Side-chain replacements in a minibinder against LUC7

The target was the glutathione S-transferase-like protein LUC7 from Fusarium sp. The modelled site combined largely hydrophobic helical surfaces with loops bearing prolines, aromatic rings and polar side chains.

Target sequence: MAPFGRLYSFMPNGRVFKILAAATLNGLEIEITPYQHMVDNKTPEFRAKFPAGKVPAFEGADGLLLPESDAIAQYLAQSGPYSEQLLGRDAATSAKIRQWISFFDGEVYPHMLDLVIWRVGIAPFDQSTETKALARLEFALDVLEKHLDGRKWLVGDELTLADLTGASSLLWAFMHIIDASERKRFPSVVAWYLRTIETEEVKEVFGPPNLIDVKRVHE

Starting binder, 65 residues: NLILKIIKMLVDMFLKKIDDGDFDDDDDDDFLNKLRFMFTSYWNNYKDNPEFKKLYDQVKDYLFR

Predicted starting complex, target first:
């Protein structure tokens, strides 16, 4: 059976997990093509398809060419039987789902990256960056904790693309930053995160839970 | 398993560049950074997995030089 489409991306890319989770829920097979960043995105062939030269980028079996990770995730969510669940059954619900997606992209993911990249050896430590990113991440976690009090999912009574995006944005934060001490402060976020990534249809995308006990601290 | 597929893809691409003589420290430092990221991030999940350890053993001398 031919795949639904092909995804171009360097790996690992934290923006890809939500895409593959949405595809998996809808039973869509996505081929992840071997890709060398700063080589393959510079070819005339790639730039003819994706003029911005950025990844992730999607090429559908029907010829659709679609850049931007949230657009790709939305398209895959819309392309199968879980469409109304993942994207909302009315305008107000869809708006709330989109609101949380924007929140994760703006208020969570960038601060998560700033905290993670020196811990895993990709960038040097910077104290000013660490202090700001940790404060911003903890503020975002507090917003989530208050919202999730008494709620199973971010929007309504079912898992949506908001939850998949949130889990994708926090995956490496839980592995490196949100340690045992932090998790005591945010029990509803922890419960929601684990519920999301352990959802039967998507757990192979996110992998088994890995919650750091004590985060690395720069001396 | 997606995580192991990603790691295998990165290892295979990196080793092919070494075998072909195409590895350039300036252009290919990104491969090493991605491998370091994956092995560091997923060590606790997969450190006892034979495939993961085999992949690690193939590249460990490059990761920590």
């Amino acid at each position: 059976m031919a795949p639904f489409g092909r995804l171009y991306s360097f790996m690992p890319n934290g923006r890809v997990f939500k895409i593959l989770a949405a595809a998996t829920l809808n039973g869509l097979e996505i081929e992840i093509t071997p890709y060398q960043h700063m080589v393959d995105n510079k070819t005339p062939e790639f730039r003819a398809k994706f003029p911005a030269g950025k990844v992730p980028a999607f090429e559908g079996a029907d010829g659709l060419l679609l850049p931007e990770s949230d657009a790709i995730a939305q398209y895959l969510a819309q392309s199968g039987p879980y469409s109304e669940q993942l994207l909302g059954r009315d305008a107000a619900t869809s708006a709330k789902i989109r609101q949380w997606i924007s929140f994760f992209d703006g208020e969570v993911y960038p601060h998560m990256l700033d905290l993670v990249i020196w811990r895993v050896g990709i960038a040097p430590f910077d104290q000013s960056t660490e202090t700001k990113a940790l404060a911003r991440l903890e503020f975002a976690l507090d917003v989530l904790e208050k919202h999730l009090d008494g709620r199973k999912w971010l929007v309504g009574d079912e898992l949506t693309l908001a939850d998949l995006t949130g889990a994708s944005s926090l995956l490496w934060a839980f592995m490196h930053i949100i340690d045992a001490s932090e998790r005591k402060r945010f029990p509803s976020v922890v419960a929601w995160y684990l519920r999301t990534i352990e959802t039967e249809e998507v757990k192979e995308v996110f992998g088994p839970p890995n919650l750091i006990d004590v985060k690395r601290v720069h001396e | 398993n997606l995580i192991l597929k990603i790691i295998k893809m990165l290892v295979d691409m990196f080793l092919k560049k070494i075998d072909d003589g195409d590895f350039d420290d300036d252009d290919d430092d990104d491969f090493l950074n991605k491998l370091r990221f994956m092995f560091t991030s997923y060590w606790n999940n997969y450190k006892d997995n034979p495939e993961f350890k085999k992949l690690y053993d193939q590249v460990k001398d490059y990761l920590f030089r």

Structures and outcomes were computed rather than measured, with each replacement judged by the predicted interface. Every candidate was built on the current lead, initially the starting binder, and compared with it.

1. Ile6Gln, in the binder's first helix, improved the modelled interface. The starting binder could not be placed reliably, whereas this candidate settled with Gln6 against target Met11 and Ile32. Glutamine may have suited a partly exposed position, offering methylene groups for packing and a tip compatible with water. This became the current lead.

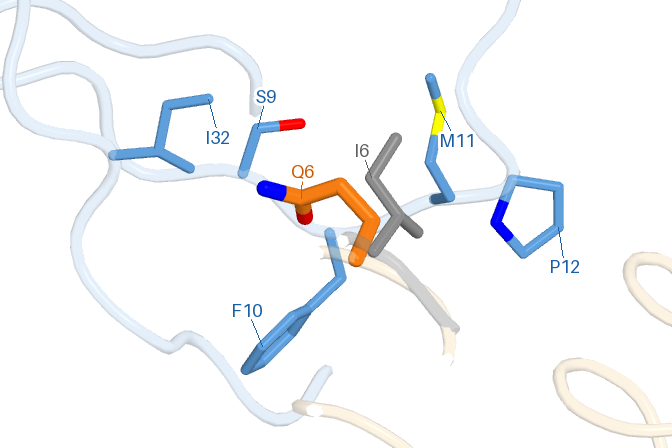
Ile6Gln near target Met11 and Ile32, with the old side chain gray, the new one orange and target residues blue. Dashes in these pictures mark polar contacts in a single prediction; the text goes by what most predictions agree on, which may be fewer bonds.

2. Phe37Tyr, Ser41His, Tyr42Leu and Asn45Leu, all in the second helix, ranked far worse and were dropped. In the current lead, Phe37 lay among target Pro12, Val116, Val120, Ile122 and Trp172. Binder Ser41 and Tyr42 hydrogen-bonded to target His176 and Trp172, respectively, and Asn45 met target Pro208 and Asn210. The candidate had no dependable binding mode. A hydroxyl in a nonpolar patch or disrupted hydrogen bonds could have been responsible, but no replacement was isolated.

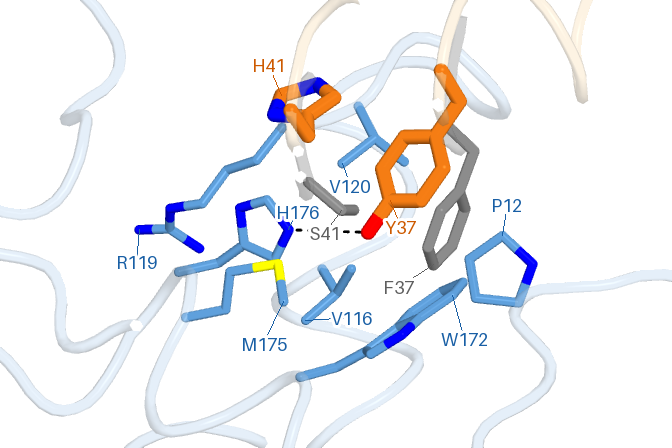
Phe37Tyr and Ser41His with target Pro12, Val120, Trp172 and His176.

3. Met13Leu was predicted to be neutral. Methionine had touched target Phe10 and Pro34, while leucine reached only Pro34. New packing elsewhere, of binder Leu10 on target Met11 and of binder Ser41 and Tyr42 on target Trp172, may have offset the loss. The current lead stood.

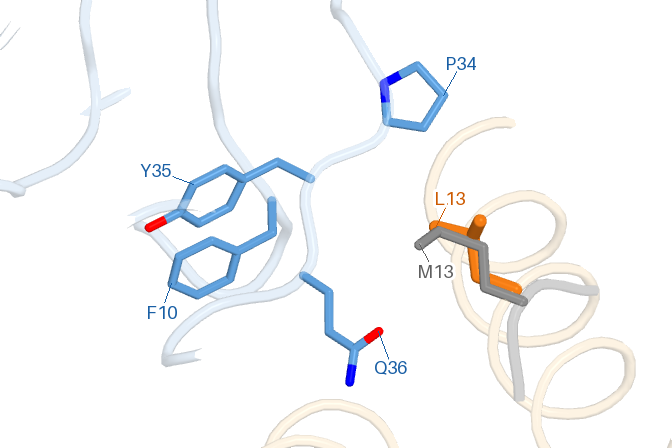
Met13Leu beside target Phe10 and Pro34.

4. Met9Val with Asn44Ala left the ranking about the same. Valine preserved methionine's contact with target Pro34, and binder position 44 only grazed target Asn210 with either residue. Neither longer side chain seemed necessary, and the pair was not carried forward.

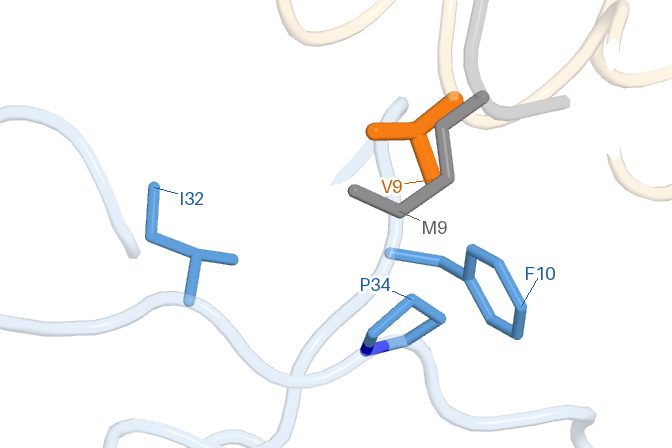
Met9Val near target Phe10, Ile32 and Pro34.

5. Met9Ile, Asp30Phe, Lys34Gly and Asn45Val were together expected to enhance affinity. Binder Asp30 had only brushed target His37 and Met38, whereas phenylalanine rested against target Phe10 and His37. Val45 retained the contacts with target Pro208 and Asn210. Binder Ile9 and Gly34 touched target Pro34 and Pro12, respectively, more lightly than their predecessors. Added nonpolar surface against the loops was a plausible explanation, though the credit could not be divided. All four entered the current lead.

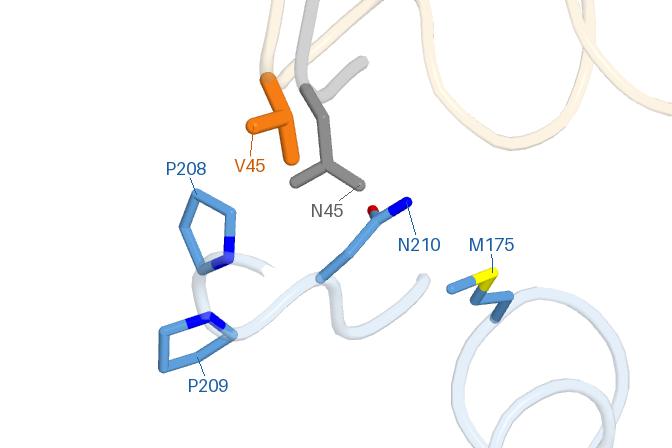
Asn45Val beside target Pro208, Pro209 and Asn210.

6. With Leu2Ile, Gln6Ile, Met13Ile and Phe30Asp, the modelled interface deteriorated. Ile2 sat more loosely on target Leu20 and Val205, position 6 shifted from target Met11 to Pro12, and position 13 moved from target Tyr35 and Gln36 to Pro34. Binder Asp30 gave up the aromatic packing and lay near target Asp40, where like charges probably repelled. Binder Ile3 also lost target Phe17, among other contact shifts. The set was discarded.

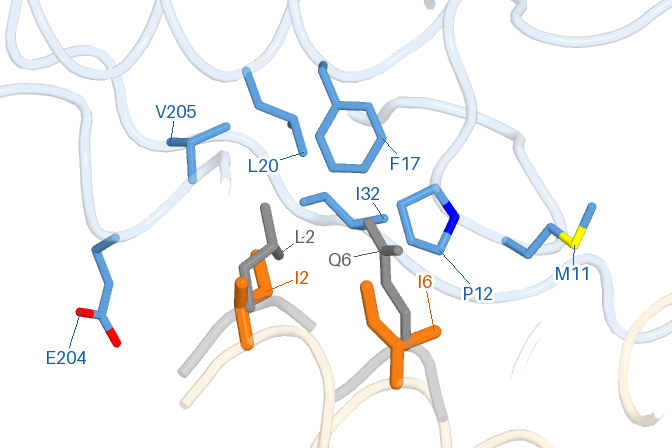
Leu2Ile and Gln6Ile with target Met11, Pro12, Leu20 and Val205.

7. Met13Asn and Phe37Val were expected to leave affinity essentially unchanged. Asn13 lost target Tyr35 and Gln36, and the smaller Val37 held target Val120, Ile122 and Trp172 but not Pro12 or Val116. Binder Phe30 picked up target Tyr35 and Gln36, perhaps compensating. Neither replacement was retained.

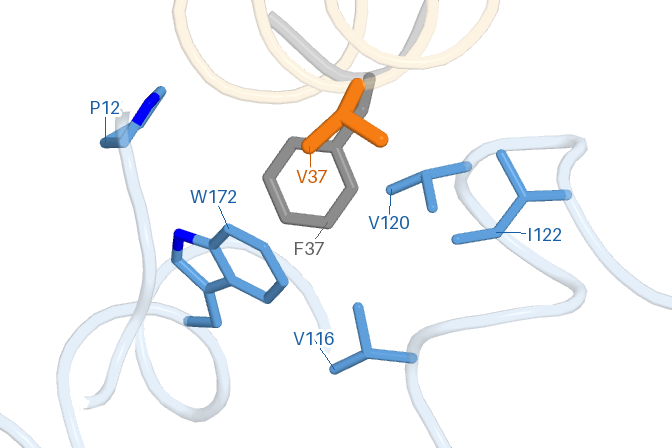
Phe37Val among target Pro12, Val116, Val120, Ile122 and Trp172.

8. Ile9Met, Phe30Tyr, Gly34Arg and Val45Ala ranked about level with the current lead, which was kept. Met9 spread across target Met11 and Ile32 through Pro34. Binder Tyr30 and Arg34 hydrogen-bonded to the target backbone at His37 and Met11, respectively, while Ala45 no longer reached target Pro208. The contacts did not clearly explain why these additions brought no gain.

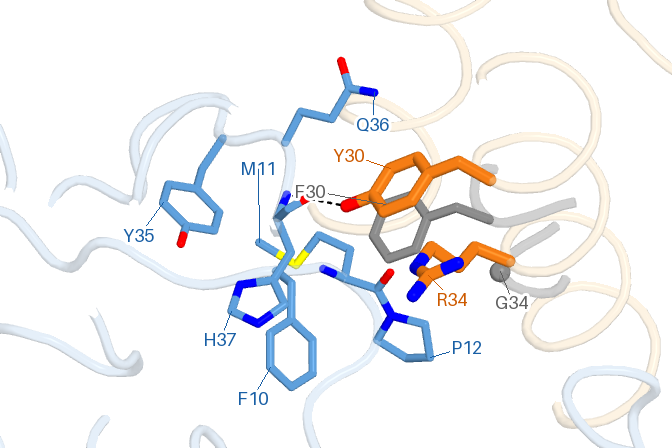
Phe30Tyr and Gly34Arg near target Met11, Pro12, Gln36 and His37.

9. Gln6Ile, Tyr42Phe, Val45Tyr and Tyr46Gln were predicted to be deleterious and were set aside. Previously, Gln6 had contacted target Met11, Tyr42 target Met175, and both Val45 and Tyr46 target Pro208. Afterwards, the binder's placement was uncertain. Crowding at position 45, removal of the ring at 46 or the return of isoleucine at 6 could each have contributed.

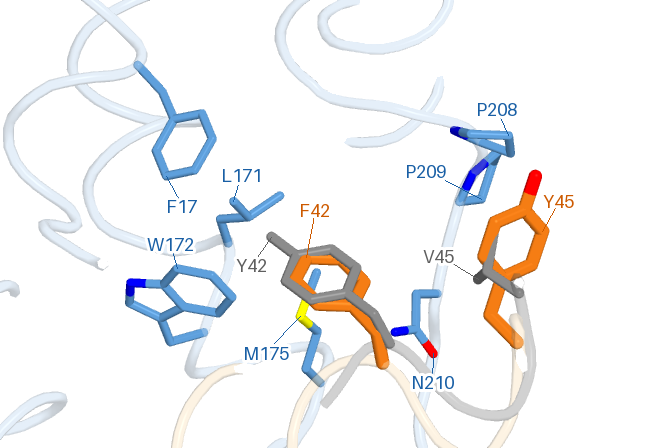
Tyr42Phe and Val45Tyr with target Trp172, Met175, Pro208 and Asn210.

10. Leu2Ile alone made no appreciable difference to the ranking and was not adopted. Both isomers lay against target Leu20 and Val205, suggesting that this patch tolerated either branching pattern. This replacement was therefore unlikely to explain candidate 6 by itself.

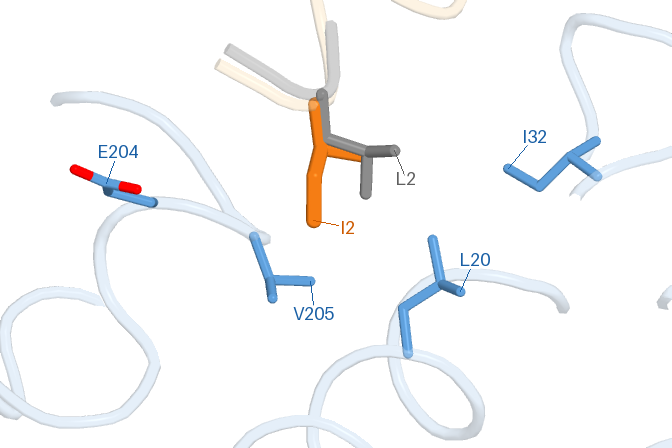
Leu2Ile beside target Leu20 and Val205.

11. The candidate carrying Phe37Met and Ser41Thr was expected to be a weaker binder. Met37 kept target Pro12 and Val120 but lost Val116, Ile122 and Trp172. Thr41 preserved serine's hydrogen bonds and added packing against target Trp172, Met175 and His176. Poorer coverage of the hydrophobic patch may have been the cost, since valine in candidate 7 had still reached Ile122 and Trp172, but a penalty from threonine could not be excluded. Both were dropped.

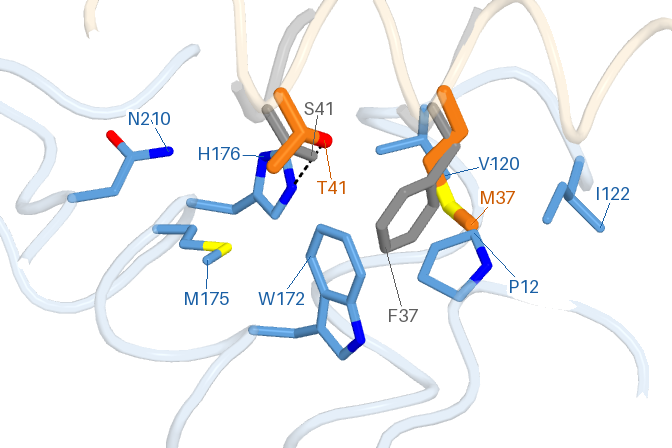
Ser41Thr and Phe37Met with target Val120, Ile122, Trp172 and His176.

12. Asp27Ala and Arg65Gln were predicted to be beneficial. Neither original residue had contacted the target consistently, nor did Gln65. The backbone of Ala27, however, hydrogen-bonded to target Gln36, as did binder Lys17 and Asp28. Removing a carboxylate may have let the second helix settle against this loop, although an indirect effect of Arg65Gln remained possible. Both joined the current lead.

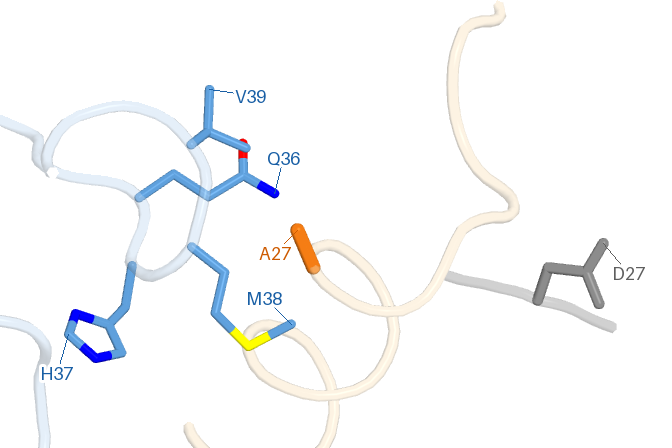
Asp27Ala near target Gln36, His37 and Met38, with the old binder superimposed on the new pose.

13. Leu2Ile with Tyr42Ile neither improved nor worsened the modelled interface noticeably. Ile2 reproduced leucine's packing and its backbone hydrogen bond to target Glu204. Ile42 lost target Met175 and only skimmed Asn210, while binder Gln6, Asn33 and Met38 gained contacts with target Ile32, Ile122 and Met11, respectively. The tyrosine seemed dispensable in this setting, but the current lead remained unchanged.

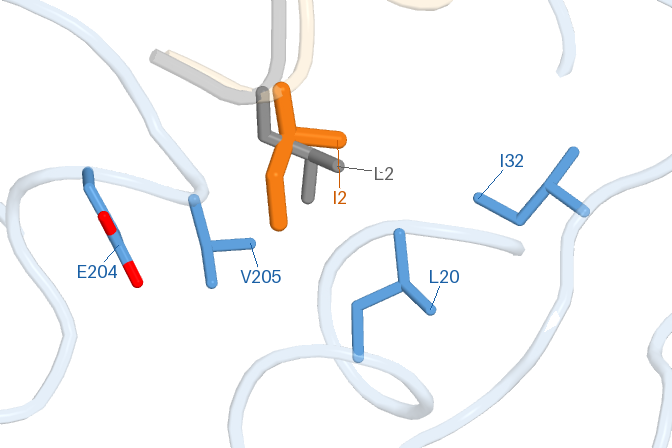
Leu2Ile near target Leu20, Glu204 and Val205.

14. Asn1Gly and Leu2Met ranked better and were kept. Position 1 made only glancing contact with target Glu204 before and after. Met2 maintained the backbone-to-backbone hydrogen bond with that glutamate and the contact with target Val205, but now packed against Glu204 instead of Leu20. A more flexible terminus with an unbranched side chain may have fitted more easily, though the two replacements were not separated.

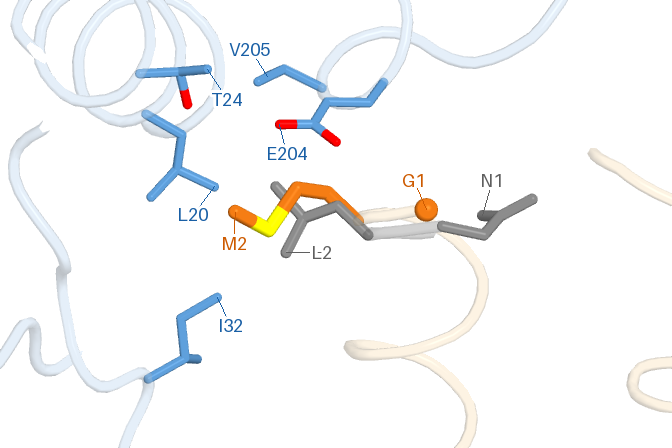
Leu2Met and Asn1Gly with target Leu20, Glu204 and Val205.

Candidate 14 was the best overall. It ranked far better than the starting binder, and its interface was predicted with moderate confidence. It carried Asn1Gly, Leu2Met, Ile6Gln, Met9Ile, Asp27Ala, Asp30Phe, Lys34Gly, Asn45Val and Arg65Gln.

Final sequence: GMILKQIKILVDMFLKKIDDGDFDDDADDFFLNGLRFMFTSYWNVYKDNPEFKKLYDQVKDYLFQ

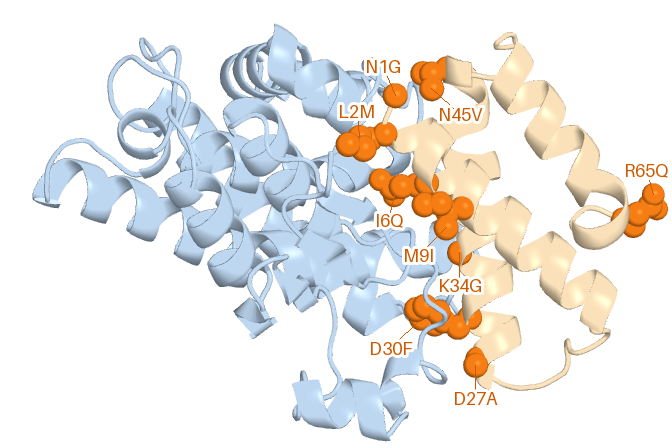
The final complex, with the target pale blue, the binder pale orange and side chains that differ from the start as orange spheres.

On the binder's first helix, the predictions favored glutamine at position 6 against target Met11, the only improvement traced to a single replacement. Nonpolar side chains surrounded it: Met2 on target Glu204 and Val205, Ile3 on target Phe17, and Ile9, Leu10 and Met13 across target Met11 and the stretch from Ile32 to Gln36. Positions 9 and 13 tolerated several side chains.

On the second helix, the favored designs had a small, uncharged residue at 27, with hydrogen bonds converging on target Gln36, and an aromatic ring at 30 against target His37. They also had a hydrophobic residue at 37 spanning target Val120 and Trp172, serine at 41 bonding to target His176 and Asn210, and a compact Val45 beside Tyr46 on target Pro208. The predictions disfavored isoleucine at 6 and, with less certainty because the replacements came in groups, aspartate at 30, tyrosine or methionine at 37 combined with a larger residue at 41, and bulky side chains at 45.